Fitting a minibinder to an Acidiphilium peptidase-domain protein

The target is a peptidase S24/S26A/S26B/S26C domain-containing protein from an unclassified Acidiphilium, and the sequence shown may be a single domain of it. The binder is a 75-residue miniprotein. Every structure and outcome here is a computed prediction, untested by experiment.

Target sequence: MEGPIDLSEILDLRRPSRYPVRVAGDALARRGILSGDILIADAATPPAPGKVAVVMLAGDVLVAQLAWRNGQWQLLSGRAGTEPVPVEGDDAEIWAIITGLVRTQV

Starting design: SKEELVEIFEKYAKEFVPDAEDFEVKYINENGVVLFEFERNGEVGYIIVSKNKDDGTILILDPPFGEKILEEAAR

Predicted starting complex, target first:
């Protein structure tokens, strides 16, 4: 069986639920996500503990790792001493799960 | 200020749509979300730039997520 390496197949980009999210700045560097990275976000992937998600909270959009604690989703900070933030209320929503990363600036 | 934020965000947006022209702010909120309208190859496009005020994360979002932001902002 032969076939070329196909990034669209490897990253499953043909799914209509998958979208690029571009990152600028160094705020996510502790998670290994660098400025200029492109994250592949999937709106149809169910949330799970340990996954990185795109989340709306109180009018802010952020990217954070999910944890399930005390019967609710929480967003984990990459910084020591920072409390997890609950995903709750009418103005909170997990929009998508990050399923891949593309880095073109090496 | 909002003017300074828009200037910084336009720079980021232009990195990802470098052949786009006529950037115009269609929406901006107090949480650091800006929707730009632009023209590329005779067609209208949109791009959203968001900066989280707590951790400084900057995200550049294509229209499907941008529509969600606009819906939430209209509430």

The starting design lays its fourth strand alongside a target strand, with binder I58 and I60 making backbone hydrogen bonds to target A24 and R22. Binder L59 and L61 cover a hydrophobic patch around target V21 and V61. On the binder's first helix, Y12 and F16 lean against target A24 and R22. On its second helix, K68 and I69 meet target W95, and K68 forms a salt bridge with target E93. Binder N31, in a loop, reaches the target's turn from A58 to D60.

Each mutant is compared with the reference, the best design so far, which at first is the starting design. Swaps always name binder residues.

1. L59E/K68W is predicted to be a large regression from the reference. L59 normally sits among target V21, V61, L62 and V63, while K68 pairs with target E93. The mutant cannot be placed reliably on the target. Burying a charge and losing a salt bridge are both plausible costs, but the double swap does not separate them.

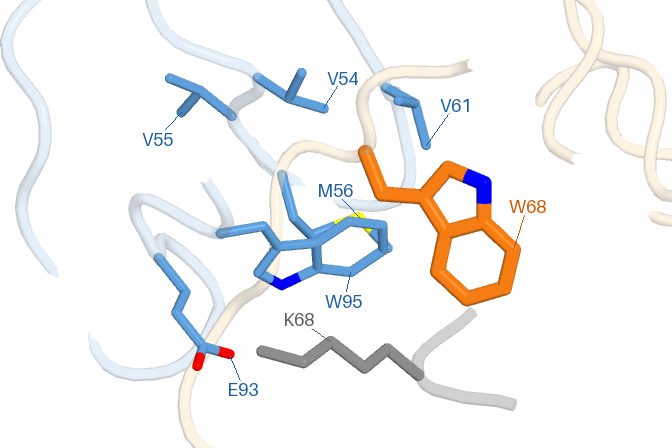
K68W, overlaid on the earlier pose near target M56, E93 and W95, with the old side chain gray, the new one orange and target residues blue. Throughout, dashed lines are the polar contacts of just the one model drawn; the text follows the consensus of the predictions, so the two can differ.

2. Introduced into this binder, I58W is a major setback for predicted binding. I58 touches target A24 and hydrogen-bonds to its backbone, whereas the mutant has no dependable pose. Tryptophan offers the same backbone groups, so its bulk may be what disrupts the strand pairing.

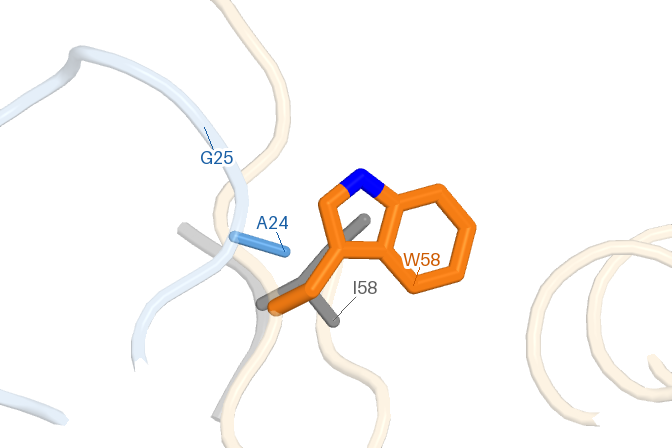
I58W beside target A24 and G25.

3. The S50I mutant is expected to bind less tightly than the reference. S50, on the binder's third strand, only grazes target V61. The mutant's placement is uncertain, but a larger, branched side chain may fit this space poorly.

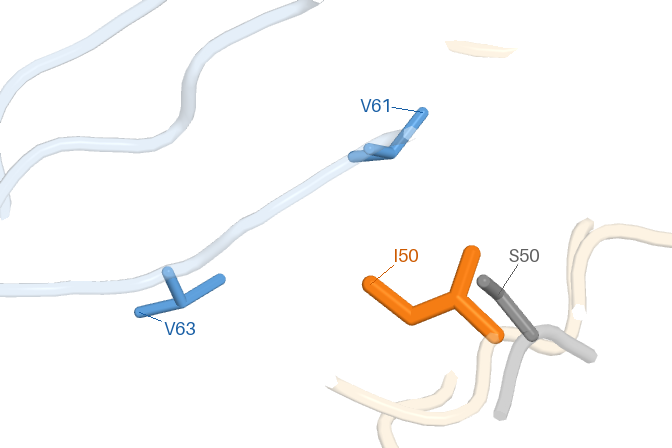
S50I with target V61 and V63.

4. Taken together, F16Y/V33A appears to disfavor binding in the model. F16 rests against target R22, and V33, on the second strand, brushes target G59. No trustworthy pose emerges, so neither the added hydroxyl nor the trimmed valine can be singled out.

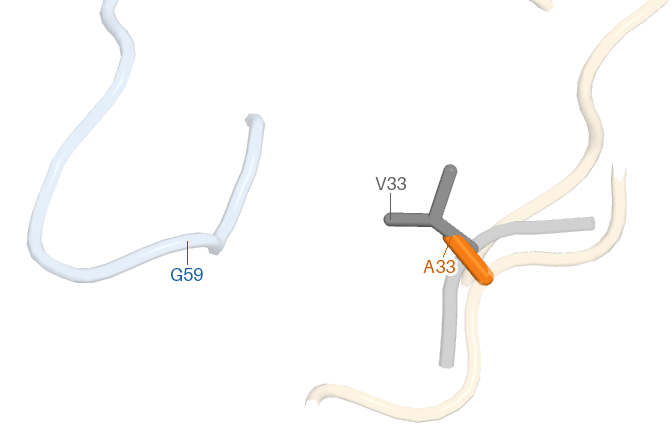
V33A, overlaid on the earlier pose near target G59.

5. V33A/D55E is a predicted regression from the reference. Both original residues are marginal contacts, V33 with target G59 and the loop residue D55 with target A27 and R79, and the mutant's position is unresolved. V33A recurs from the previous mutant, which casts suspicion on it without isolating its effect.

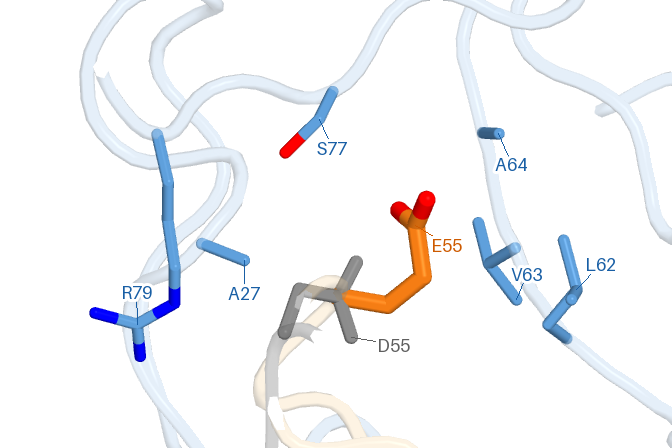
D55E amid target residues including A27, L62 and R79.

6. In this binder, D62N is a large improvement for predicted binding. D62, just past the fourth strand, scarcely reaches target P20. N62 lies against that proline and makes a backbone-to-backbone hydrogen bond with it, extending the strand pairing. Removing the charge may let the loop settle closer. Binder I48, L59 and L61 gain contacts with target W95, V23 and Y19 respectively, although binder Y12, N31 and T57 give up others. This mutant becomes the reference.

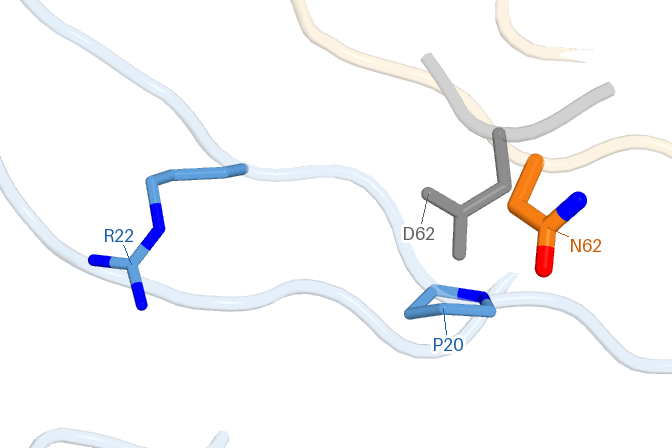
D62N beside target P20 and R22.

7. The E72Q/A73L mutant is expected to bind more tightly than the reference. In the current pose, neither original residue on the second helix holds a lasting contact. Q72 now meets target M56 and E93 and hydrogen-bonds to target W95, while L73 covers target M56 and W95. Binder R75 also bonds to the backbone of target D90. Shedding a negative charge near an acidic patch and adding hydrophobic surface could both help. The pair is carried forward.

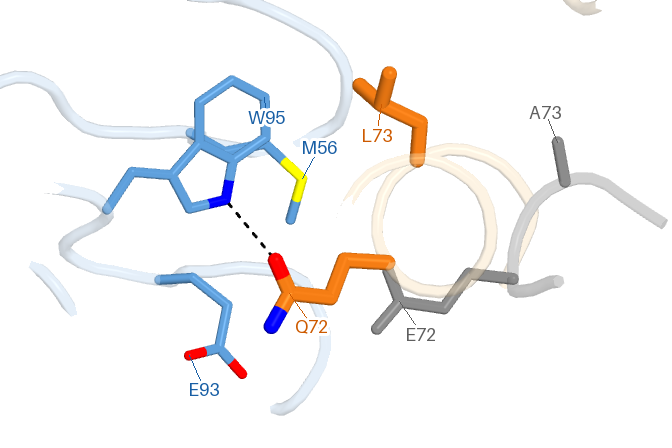
E72Q/A73L with target M56, E93 and W95, the old binder overlaid on the new pose.

8. Taken on its own, F16L appears binding-neutral in the model. Leucine keeps the contact with target P20 but loses target R22, while binder Y12 and F65 pick up target A24 and A43. An aromatic ring seems dispensable here. The reference keeps F16.

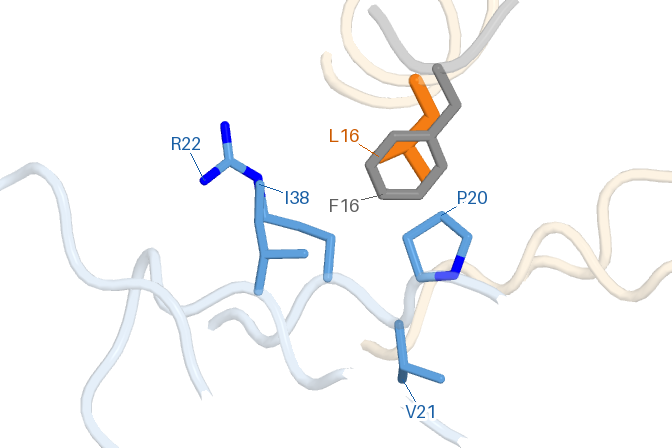
F16L with target P20, V21, R22 and I38.

9. S50D is computed to be a severe regression from the reference. S50 now lies against target V61, whereas aspartate puts a negative charge beside target D60. The binder shifts, and its F16 leaves target P20 and R22. Repulsion is a likely contributor, and together with S50I this suggests a site for a small, uncharged side chain.

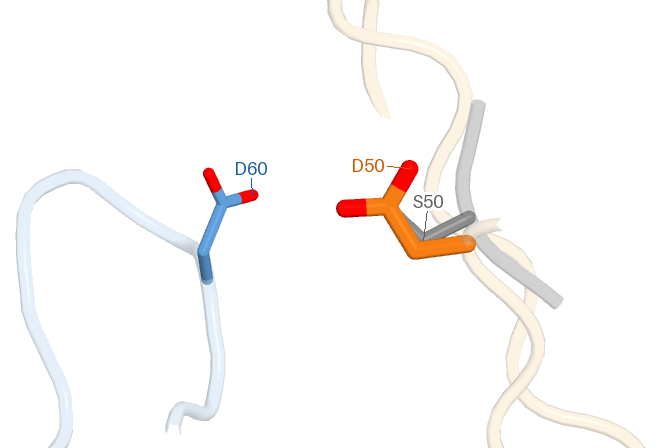
S50D near target D60, the old binder overlaid on the new pose.

10. Introduced into this binder, P64L is a neutral change for predicted binding. The loop proline touches target S17 and Y19, and leucine touches target P16 instead. The exchange looks roughly even, and P64 stays.

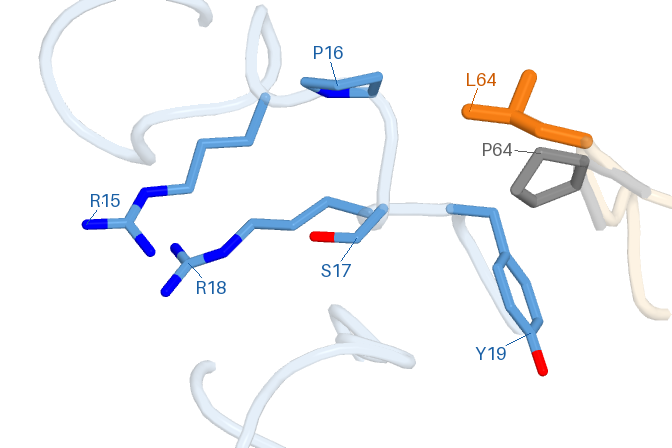
P64L along the target segment from R15 to Y19.

11. The F65I mutant is predicted to bind less tightly than the reference. F65 only skims target P16, and isoleucine finds no stable partner. The pose moves, with binder N31 losing target A58 and G59, and binder V33 losing target V61. The faint local contact does not explain this wider change.

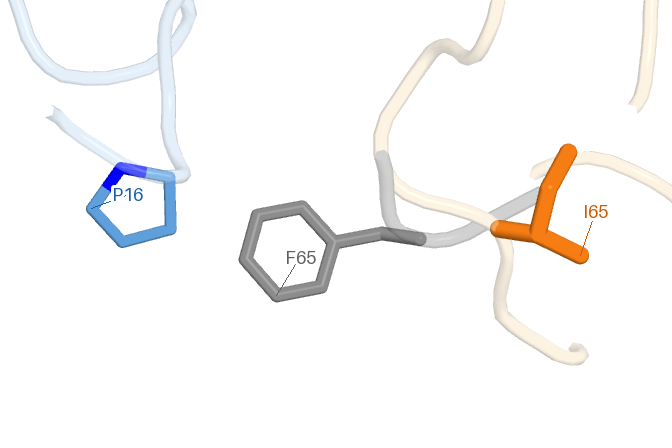
F65I near target P16.

12. By itself, Q72M appears to leave modelled binding unchanged. Methionine gives up glutamine's contacts with target M56 and E93, and rests on target W95 instead of hydrogen-bonding to it. That packing, or a new bond from binder S50 to the backbone of target V61, may compensate. Q72 is retained.

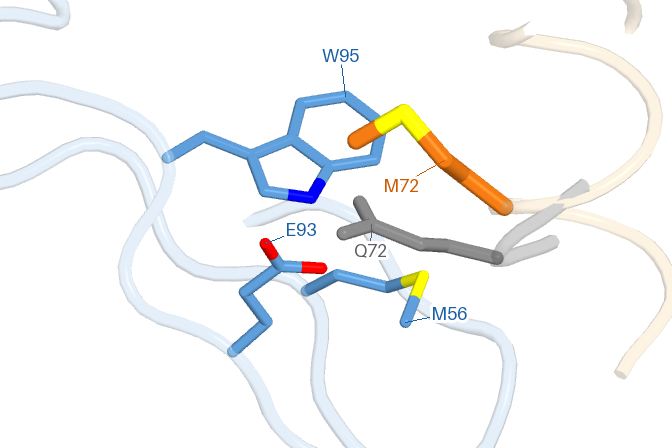
Q72M with target M56, E93 and W95.

13. E15K/I69E is a predicted step back from the reference. Position 15 has no persistent target contact with either side chain. E69 still touches target W95, as I69 does, but brings a charge to a largely nonpolar ring. Binder L73 loses target M56, although binder K68 gains a salt bridge to target E93. I69E is the likelier cause, but it is not tested alone.

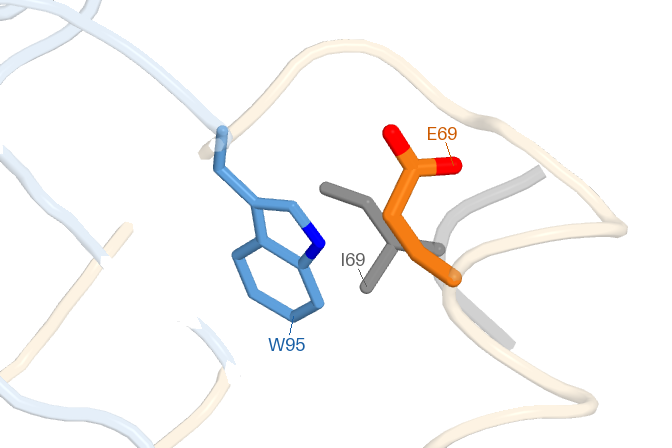
I69E beside target W95.

14. Placed in this binder, L73R is neutral for computed binding. Arginine keeps target M56 and exchanges target W95 for a salt bridge and a hydrogen bond with target D91. Binder F65 gains contacts, including target W95, while binder Q72 loses its own. The gains and losses seem to cancel, and L73 stays.

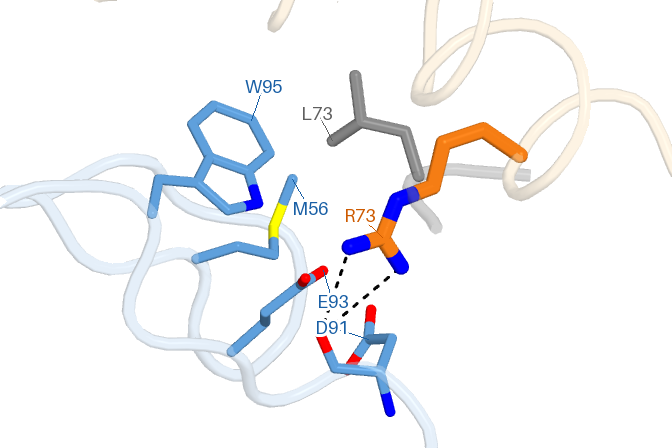
L73R with target M56, D91, E93 and W95.

15. The V33R mutant is expected to bind more weakly than the reference. Valine's nonpolar contact with target V61 gives way to a hydrogen bond with the backbone of target G59. Binder N29 and N31 lose their own bonds to that turn, so the long arginine may be displacing its neighbors.

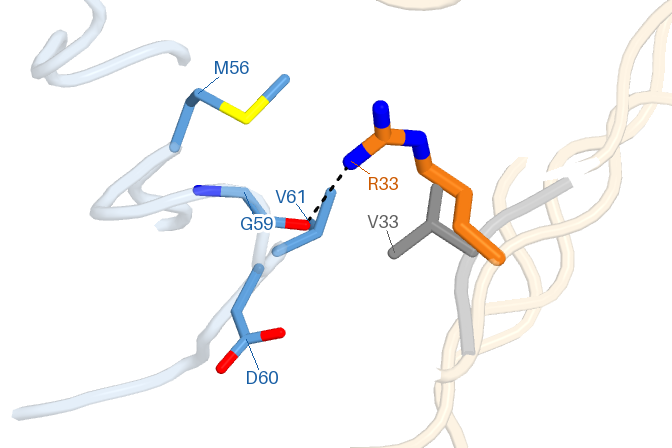
V33R with target M56, G59, D60 and V61.

16. Taken alone, L61V appears binding-neutral in the prediction. Leucine spans target Y19, V21, V61 and W95, while the shorter valine reaches only Y19 and V21. Some packing elsewhere is lost, and binder S50 gains a bond to the backbone of target V61. A smaller hydrophobic residue seems sufficient, but the reference keeps L61.

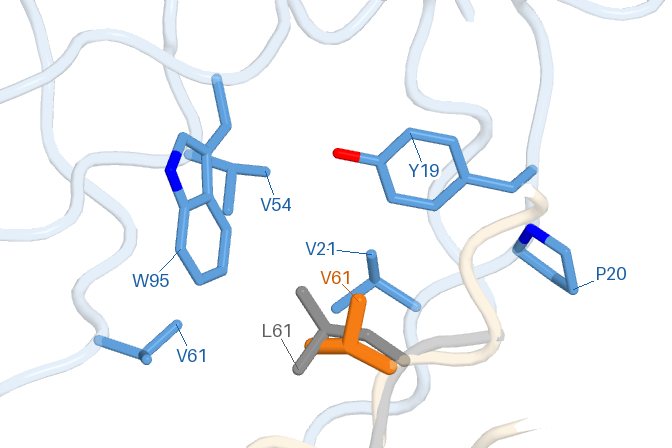
L61V amid target residues including Y19, V21, V61 and W95.

17. T57R is a large predicted regression from the reference. T57, on the fourth strand, lightly touches target V23, A24 and A27, and arginine merely brushes A24. The binder moves, pulling its F16 off target P20 and R22 and its N31 off target G59. This end of the strand may be unable to accommodate a long, charged side chain.

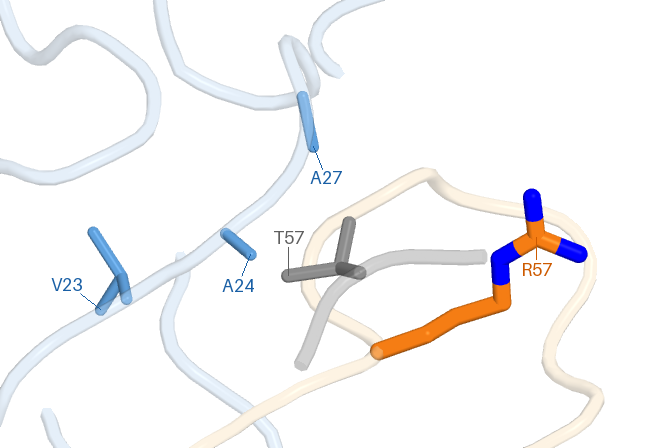
T57R with target V23, A24 and A27.

18. Introduced into this binder, N31A is an improvement for predicted binding. Alanine gives up the hydrogen bond to the backbone of target A58 and the contact with target G59, but stays against target D60. Binder V33 gains target D60, and binder F65 gains target A43. A smaller residue may let the surfaces seat better, outweighing the lost bond. N31A joins the reference.

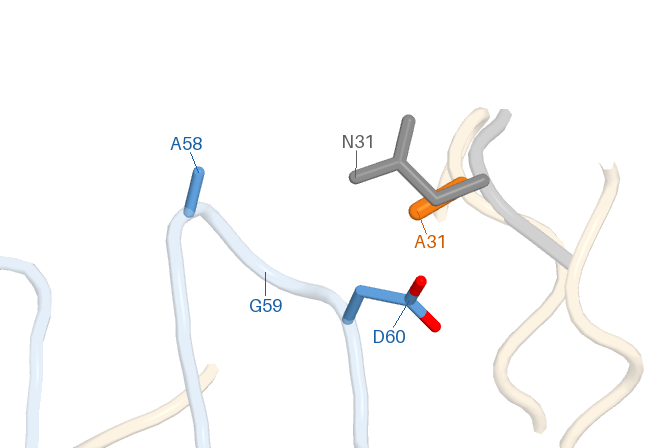
N31A beside target A58, G59 and D60.

19. The N52S/T57D mutant is predicted to bind less tightly than the reference. Serine loses N52's hydrogen bond to target D60, although binder S50 picks one up. D57 engages more closely than threonine, bonding to the backbones of target D26 and A27, but its charge sits near that of D26. Binder L61 also loses target W95. Either the shortened side chain or the repulsion could be responsible.

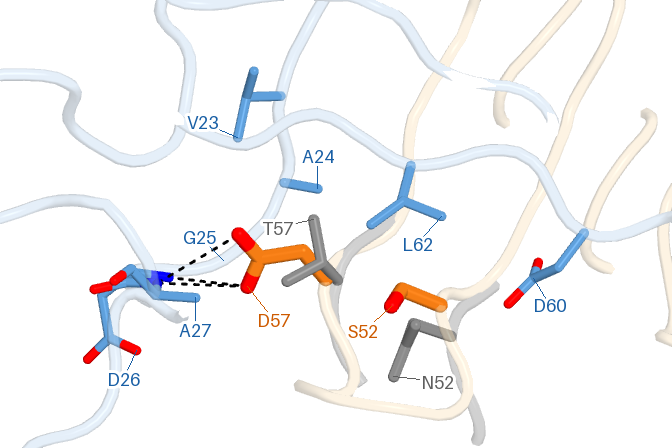
N52S/T57D with target V23 to A27, D60 and L62.

The best design overall is N31A/D62N/E72Q/A73L. It is predicted to bind far better than the starting design, and its interface is modelled with confidence.

Final design: SKEELVEIFEKYAKEFVPDAEDFEVKYINEAGVVLFEFERNGEVGYIIVSKNKDDGTILILNPPFGEKILEQLAR

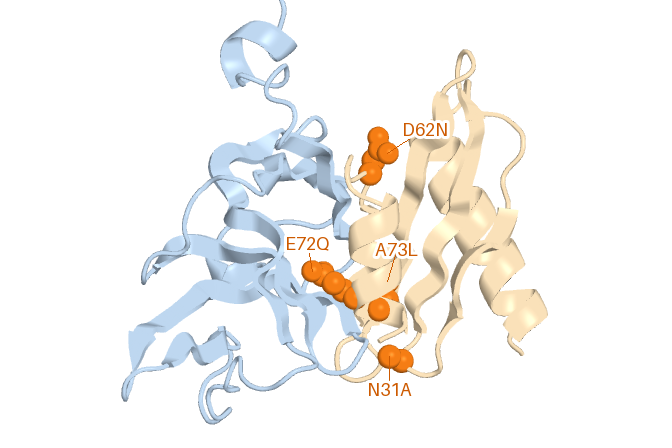
The final complex, with the target pale blue, the binder pale orange and side chains that differ from the start as orange spheres.

The predictions favor a binder that pairs its backbone with target P20, R22 and A24 through positions 62, 60 and 58. Asparagine in place of aspartate at 62 gives the clearest gain. Beside this pairing, hydrophobic residues at 59 and 61 cover the patch around target V21 and V61, with leucine or valine serving at 61. Target W95 and M56 form another anchor, met by binder I48, I69, Q72 and L73. Methionine at 72 or arginine at 73 does about as well, as does leucine at 16 or 64. Around target D60 and V61, the predictions favor compact, uncharged residues: alanine at 31, valine at 33 and serine at 50.

They argue against tryptophan at 58, arginine at 33 or 57, isoleucine at 50 or 65, and an acid at 50 facing target D60. Acids at 57, 59 and 69 also look unfavorable, although that evidence comes only from double swaps. Above all, they favor side chains that let the paired strands and hydrophobic surfaces stay seated, since a new hydrogen bond alone does not ensure better predicted binding.